Ranking minibinder variants against bacterial 3-dehydroquinate dehydratase

The starting design is an 81-residue minibinder that lays its first strand alongside a strand of its target, bacterial 3-dehydroquinate dehydratase, while the rest of its sheet faces a neighboring helix and loop.

Starting binder: GKYRILKVMNDDLVYIIVRMDFKLTEEEVEQVASLPNVKETRPRERPRRGRTKWYIKVYLKTREIDEAAEEVDELMKRIAQ

Target: MEILIINGPNLNLLGKRQPSIYGDISFEEYIQEIQKDGITISVFQNNVEGEIINALHNAKVDGIILNAGGYTHTSVAIRDAVSAIETPVVEVHISNISARESFRHESLISPVAAGCIFGFGMMGYELALDYFKKLI

Co-folded model of the target and the binder:
């Protein structure tokens, strides 16, 4: 089973602020530590909306884990890309977006995602991988 | 397994991270660095209480990450035997 993680804007800094991280562990090193037998993972991060859309369109994988960052609340274009592909997309957010500013309470991605995981820090990625593993 | 490969692509960089339960020798690091699609390698050690994990970041000359990952994987299979 192949899983693609797509991280949007500013998410290249993940892993530097999590209390459970081994010193200066990067996001990619974290993903290596939570990898599961029978799952191959690739990570794509980009700040550019169009590059995220291209990654969604071009993905040849069994599942996608998407954290669109701030585009979650603003990008109809990414929403439409998620809606257009057959590959299941699980939406992840590090923070509990319902506990933040009112403009973050709505996700444009969640209505077209297979499911959503918010507010569990980087563990949200592990939970999403567990979901995909259960589909095998 | 004794190692795991993660393919990574971001705005400016295409690279592979190999996590290992063992440390590469200097000769083995040079073998990785000599692969056709490899631009640069950066080995690193990551201690955690009670154990150590070894990593090598493999920066690529190409965005054809699947081909490059297969080359790295074939070499790592031989090293990890």
């Amino acid at each position: 089973m192949e899983i693609l993680i797509i991280n949007g804007p500013n998410l290249n800094l993940l892993g530097k602020r999590q209390p459970s991280i081994y010193g200066d562990i990067s996001f990619e090193e974290y993903i290596q530590e939570i990898q599961k037998d029978g799952i191959t993972i690739s990570v794509f991060q980009n700040n550019v909306e169009g590059e995220i859309i291209n990654a969604l369109h071009n993905a040849k994988v069994d599942g996608i884990i998407l954290n669109a960052g701030g585009y979650t609340h603003t990008s109809v274009a990414i929403r439409d890309a998620v809606s257009a592909i057959e590959t299941p997309v699980v939406e992840v957010h590090i923070s509990n977006i319902s506990a933040r500013e009112s403009f973050r309470h709505e996700s444009l991605i969640s209505p077209v995602a297979a499911g959503c995981i918010f507010g569990f820090g980087m563990m949200g990625y592990e939970l999403a991988l567990d979901y995909f593993k259960k589909l095998i | 397994g004794k190692y795991r490969i993660l393919k990574v692509m971001n705005d400016d960089l295409v690279y592979i991270i190999v996590r290992m339960d063992f440390k590469l020798t200097e000769e083995e690091v040079e073998q990785v660095a000599s692969l056709p699609n490899v631009k640069e390698t950066r080995p690193r050690e990551r201690p955690r209480r009670g154990r150590t994990k070894w990593y090598i970041k493999v920066y690529l000359k190409t965005r054809e990450i699947d081909e490059a990952a297969e080359e790295v994987d074939e070499l790592m299979k031989r090293i990890a035997q």

All structures and outcomes here come from computation, and none is measured in an experiment.

The binder's Lys7, Met9 and Asp11 form backbone hydrogen bonds with the target's Val43 and Gln45. Binder Leu6 sits between the target's helix (Glu28, Ile31, Gln32) and strand (Ile41, Val43), and arginines on the binder's third strand reach target Tyr22, Asp24 and Glu29. Each variant is made from the best design so far and compared with it.

What do R4S on the first strand and R48K on the third do together?

Result: Predicted binding is about the same, and neither edit is kept. Binder Ser4 loses the arginine's salt bridge to target Asp37, while Lys48 trades target Tyr22 for a salt bridge with Glu33. The two effects may offset each other.

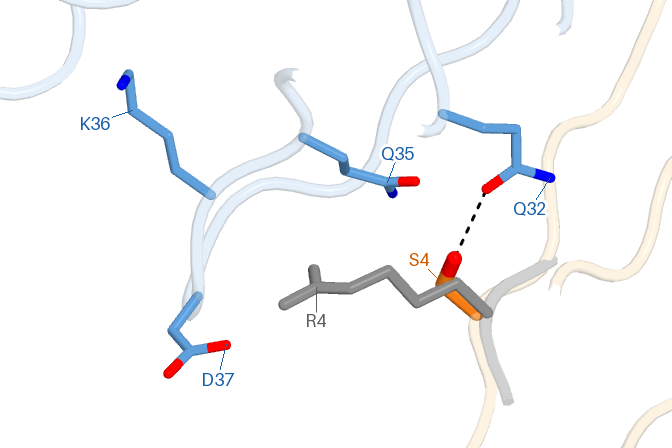
R4S beside target Gln32, Gln35 and Asp37, with the old side chain gray, the new one orange and target residues blue. Dashes in these pictures mark polar contacts in a single prediction; only those that persist from model to model count as bonds in the text.

How does M9W, a bulkier side chain on the first strand, fare?

Result: The calculation has no real preference, so methionine stays. Tryptophan keeps the backbone pairing and the contact with target Phe44, adding target Leu4, Ser42 and Val43. However, binder Asp11 loses its backbone bond to target Gln45, perhaps cancelling any gain.

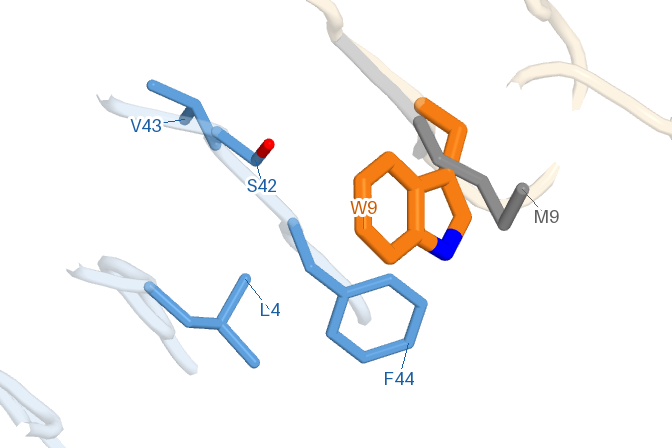
M9W with target Leu4, Ser42, Val43 and Phe44.

What follows from R4H and L6F, both on the first strand?

Result: Computed binding goes down, and both are dropped. The binder can no longer be placed reliably, so there are no new contacts to read. Losing arginine's charge near target Asp37 or crowding the leucine's site could each be responsible.

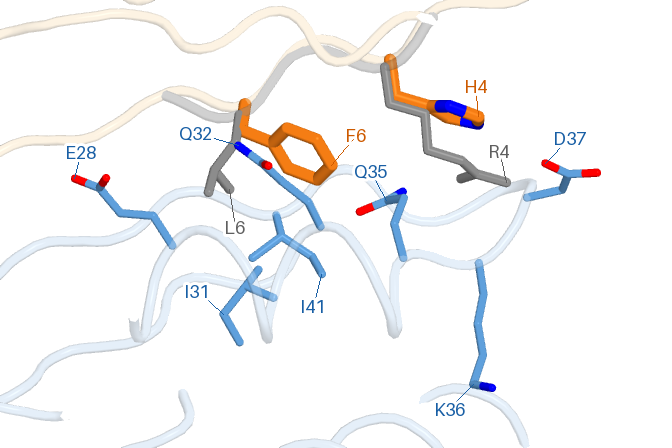
R4H and L6F with target Ile31, Gln32, Asp37 and Ile41.

What does I17E do on the second strand?

Result: Predicted binding hardly moves, and the edit is set aside. Isoleucine rests against target Glu28, whereas glutamate lies near the like charge of target Glu29. The hydrogen bond to target Gln32 uses the binder's backbone and survives, which may explain the tolerance.

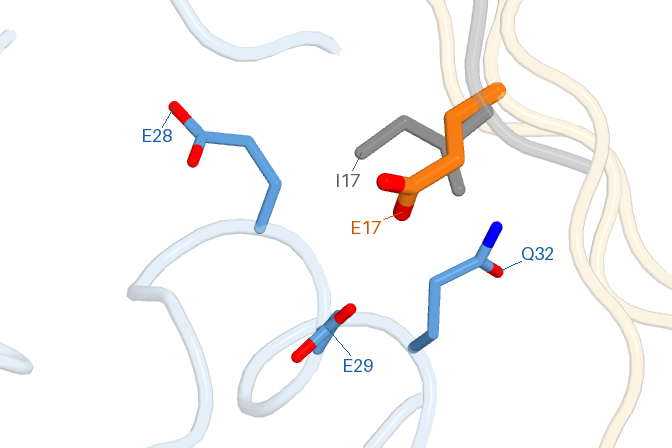
I17E with target Glu28, Glu29 and Gln32.

How does L6Q on the first strand compare?

Result: This variant is expected to be a weaker binder, so leucine remains. No dependable bound arrangement emerges. A polar amide probably suits the hydrophobic patch of target Ile31, Ile41 and Val43 less well than leucine does.

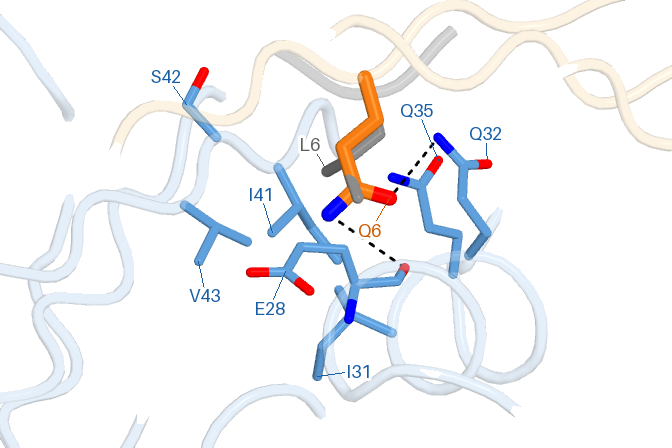
L6Q with target Ile31, Ile41 and Val43.

What happens with D11G, in the loop after the first strand?

Result: Predicted binding is stronger, and D11G is carried forward. Glycine gives up aspartate's hydrogen bonds to target Asn46 and Asn47 but keeps the backbone bond to target Gln45. The lost contacts do not explain the gain. Glycine may ease the turn or avoid the cost of partly burying a charge.

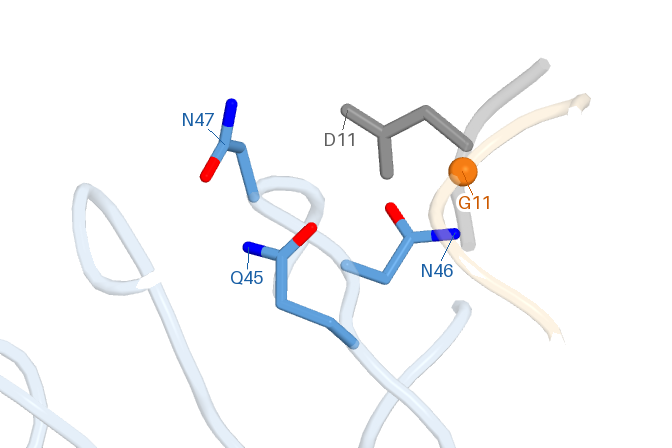
D11G with target Gln45, Asn46 and Asn47.

What is the effect of R44K on the third strand?

Result: Computed binding stays level, and arginine is retained. In the best design so far, binder Arg44 only grazes target Glu29. Lysine forms a salt bridge there, but such a pair may be worth little if exposed to water.

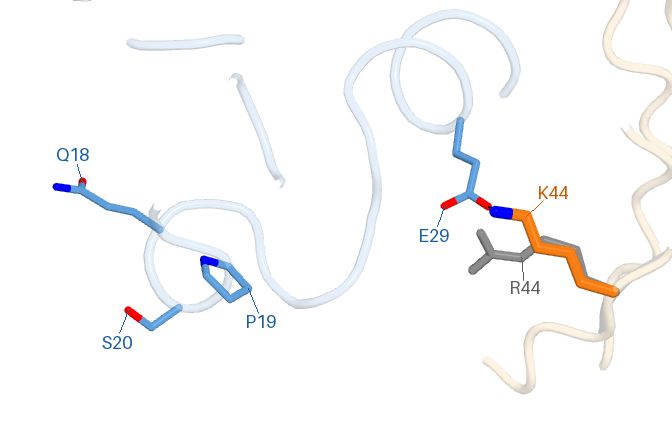
R44K with target Gln18, Pro19, Ser20 and Glu29.

What does N10Q do on the first strand?

Result: The calculation favors it, and it joins D11G. Asparagine only brushes target Asn12, Glu28 and Gln45, while glutamine settles against Asn12 and Gln45. Its extra methylene plausibly lets the same amide group reach this polar surface.

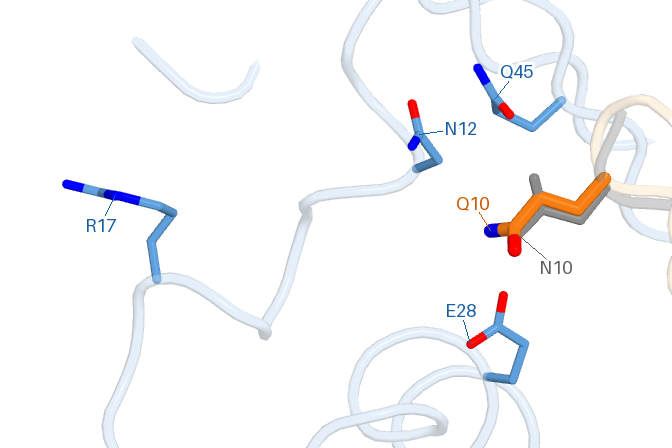
N10Q with target Asn12, Glu28 and Gln45.

How does R44K fare with binder Gln10 in place?

Result: Predicted binding is again essentially unchanged, and the edit is left out. Neither arginine nor lysine holds a lasting contact with the target here, consistent with a peripheral position.

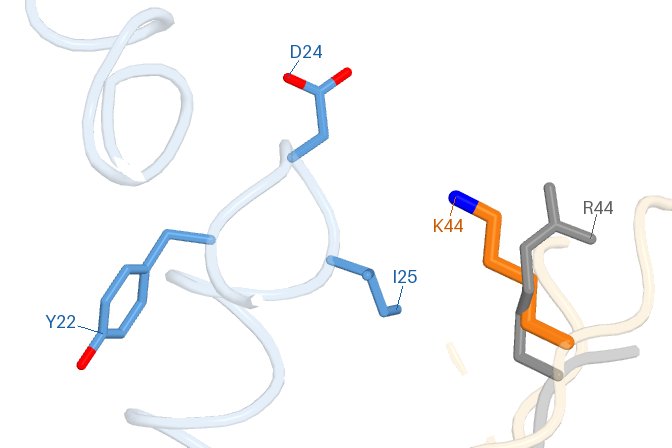
R44K with target Tyr22, Asp24 and Ile25.

What does L6F do as a single edit?

Result: Computed binding goes down sharply, so leucine stays. Phenylalanine touches target Gln32 and Gln35 but loses Glu28, Ile31, Ile41 and Val43. The backbones of binder Arg4 and Ile17 also lose their hydrogen bonds to target Gln32. The ring seems too bulky for the site. Taken with L6Q, this suggests that both shape and hydrophobicity matter.

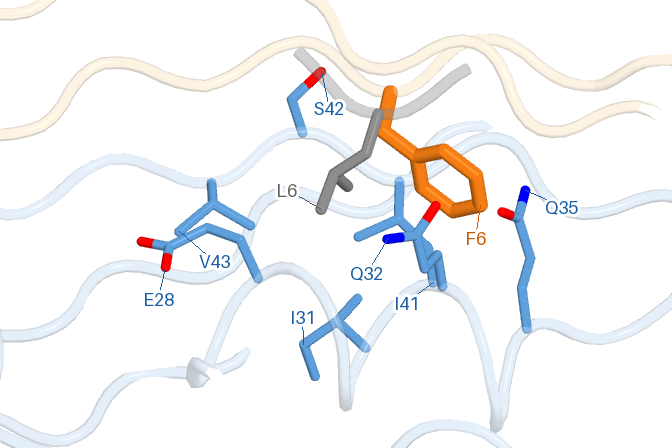
L6F with target Ile31, Gln32, Gln35, Ile41 and Val43.

What comes of R46S on the third strand?

Result: The calculation ranks it about equal, and it is not adopted. Serine scarcely reaches target Glu29, where arginine makes a salt bridge, so that bridge appears dispensable.

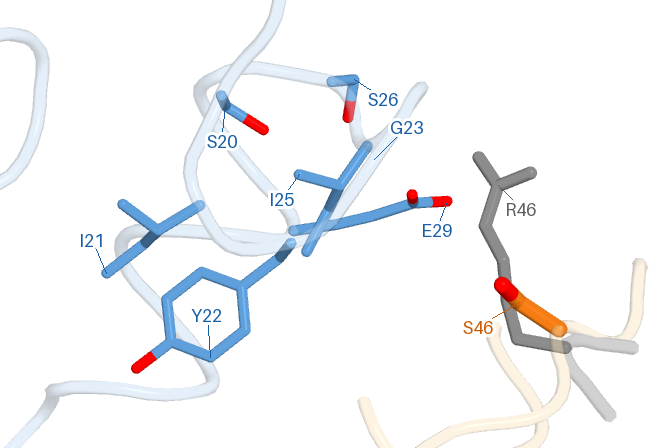
R46S with target Tyr22, Ile25 and Glu29.

How do I17V on the second strand and K57V on the fourth fare together?

Result: Computed binding goes up, and both edits are carried forward. Binder Val17 keeps isoleucine's contacts with target Glu28 and Gln32 and adds target Ile25. Binder Val57, replacing a lysine with no stable contact, also meets that isoleucine. Valines suit strands, and these plausibly form a hydrophobic seat for it, though neither edit can be credited alone.

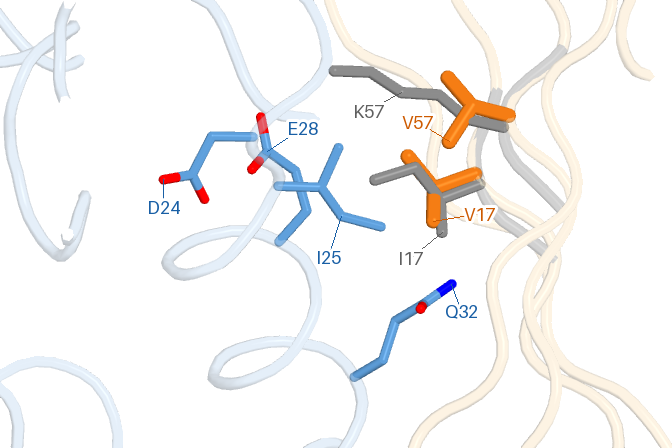
I17V and K57V with target Ile25, Glu28 and Gln32.

What does R44I do on the third strand?

Result: Predicted binding holds steady, so arginine remains. Isoleucine exchanges glancing contacts with target Tyr22 and Gly23 for packing against target Ile25. That residue may already be covered well enough by binder Val17, Tyr55 and Val57.

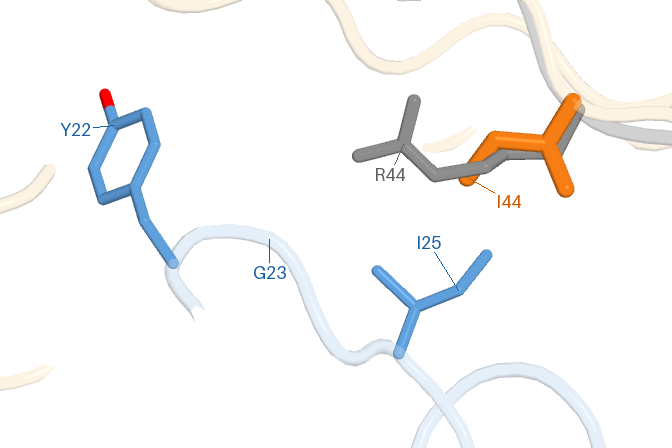
R44I with target Tyr22, Gly23 and Ile25.

What happens when R46E reverses a charge on the third strand?

Result: The variant is expected to bind about as well, and is not kept. Glutamate replaces the salt bridge to target Glu29 with a like-charge approach, but pairs with target Arg17 instead. Since serine is also tolerated, this position probably contributes little.

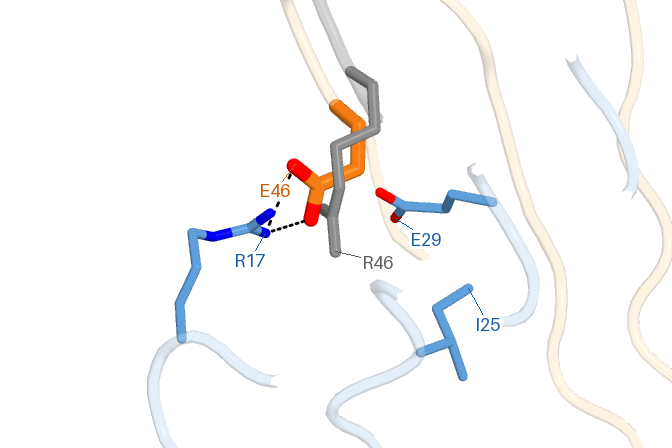
R46E with target Arg17, Ile25 and Glu29.

How do R4K and Q10H, both on the first strand, compare?

Result: The pair is disfavored by the calculation and dropped. Binder Lys4 keeps its backbone bond to target Gln32 but loses arginine's salt bridge to target Asp37 and its bonds to the target backbone at Gln32 and Gln35. Binder His10 retains target Gln45 but loses Asn12. Either loss could account for the outcome.

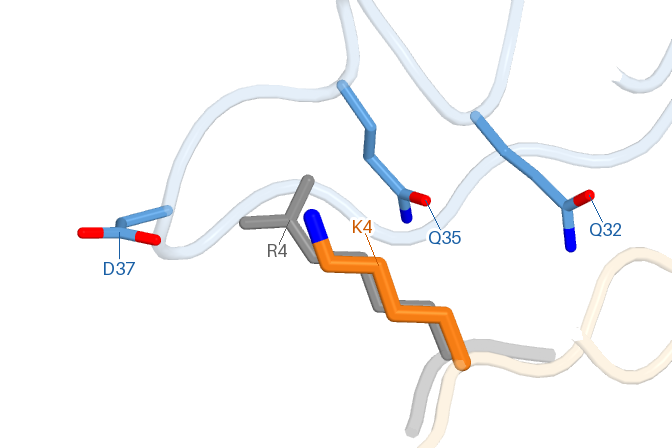
R4K with target Gln32, Gln35 and Asp37.

What do K7L on the first strand and L13W on the second do together?

Result: Predicted binding is much weaker, and neither is kept. Binder Leu7 preserves the backbone pairing with target Val43 but loses lysine's contact with target Ser42. Binder Trp13 lies against target Tyr22, as leucine does. These modest changes do not explain so large a drop or show which edit causes it.

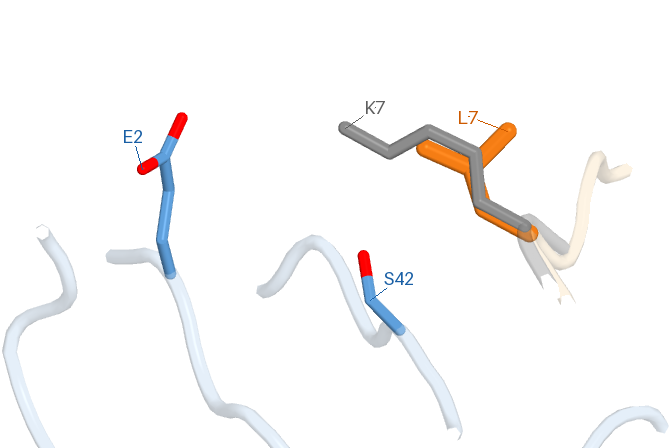
K7L with target Glu2 and Ser42.

The best design overall carries D11G, N10Q, I17V and K57V. Its predicted binding is far stronger than the starting design's, and its interface is modelled with confidence.

Final binder: GKYRILKVMQGDLVYIVVRMDFKLTEEEVEQVASLPNVKETRPRERPRRGRTKWYIVVYLKTREIDEAAEEVDELMKRIAQ

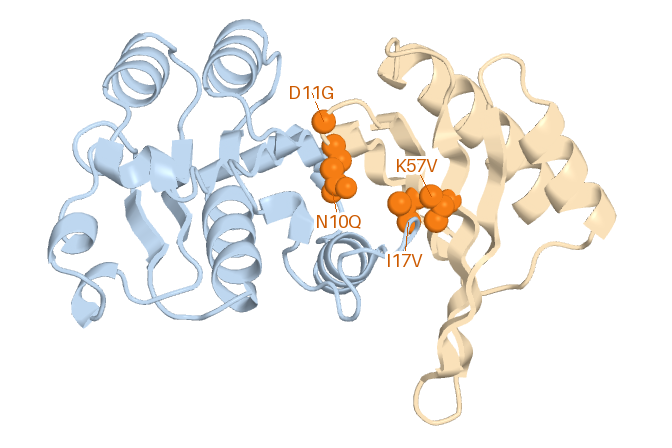
The final complex, with the target pale blue, the binder pale orange and side chains that differ from the start as orange spheres.

Against this target, the predictions favor a binder whose backbone at positions 7, 9 and 11 pairs with target Val43 and Gln45, with a leucine at position 6 fitted against target Ile31, Ile41 and Val43. They favor glutamine at binder position 10 to reach target Asn12, glycine in the loop at 11, and valines at 17 and 57, tested only as a pair, against target Ile25. Arginine at binder position 4 is a reasonable choice beside target Asp37, although one variant does without it at no computed cost.

The predictions disfavor phenylalanine or glutamine at binder position 6, as well as R4K with Q10H and K7L with L13W. They offer little reward for a larger side chain at position 9 or for adjusting the charges at 44 and 46.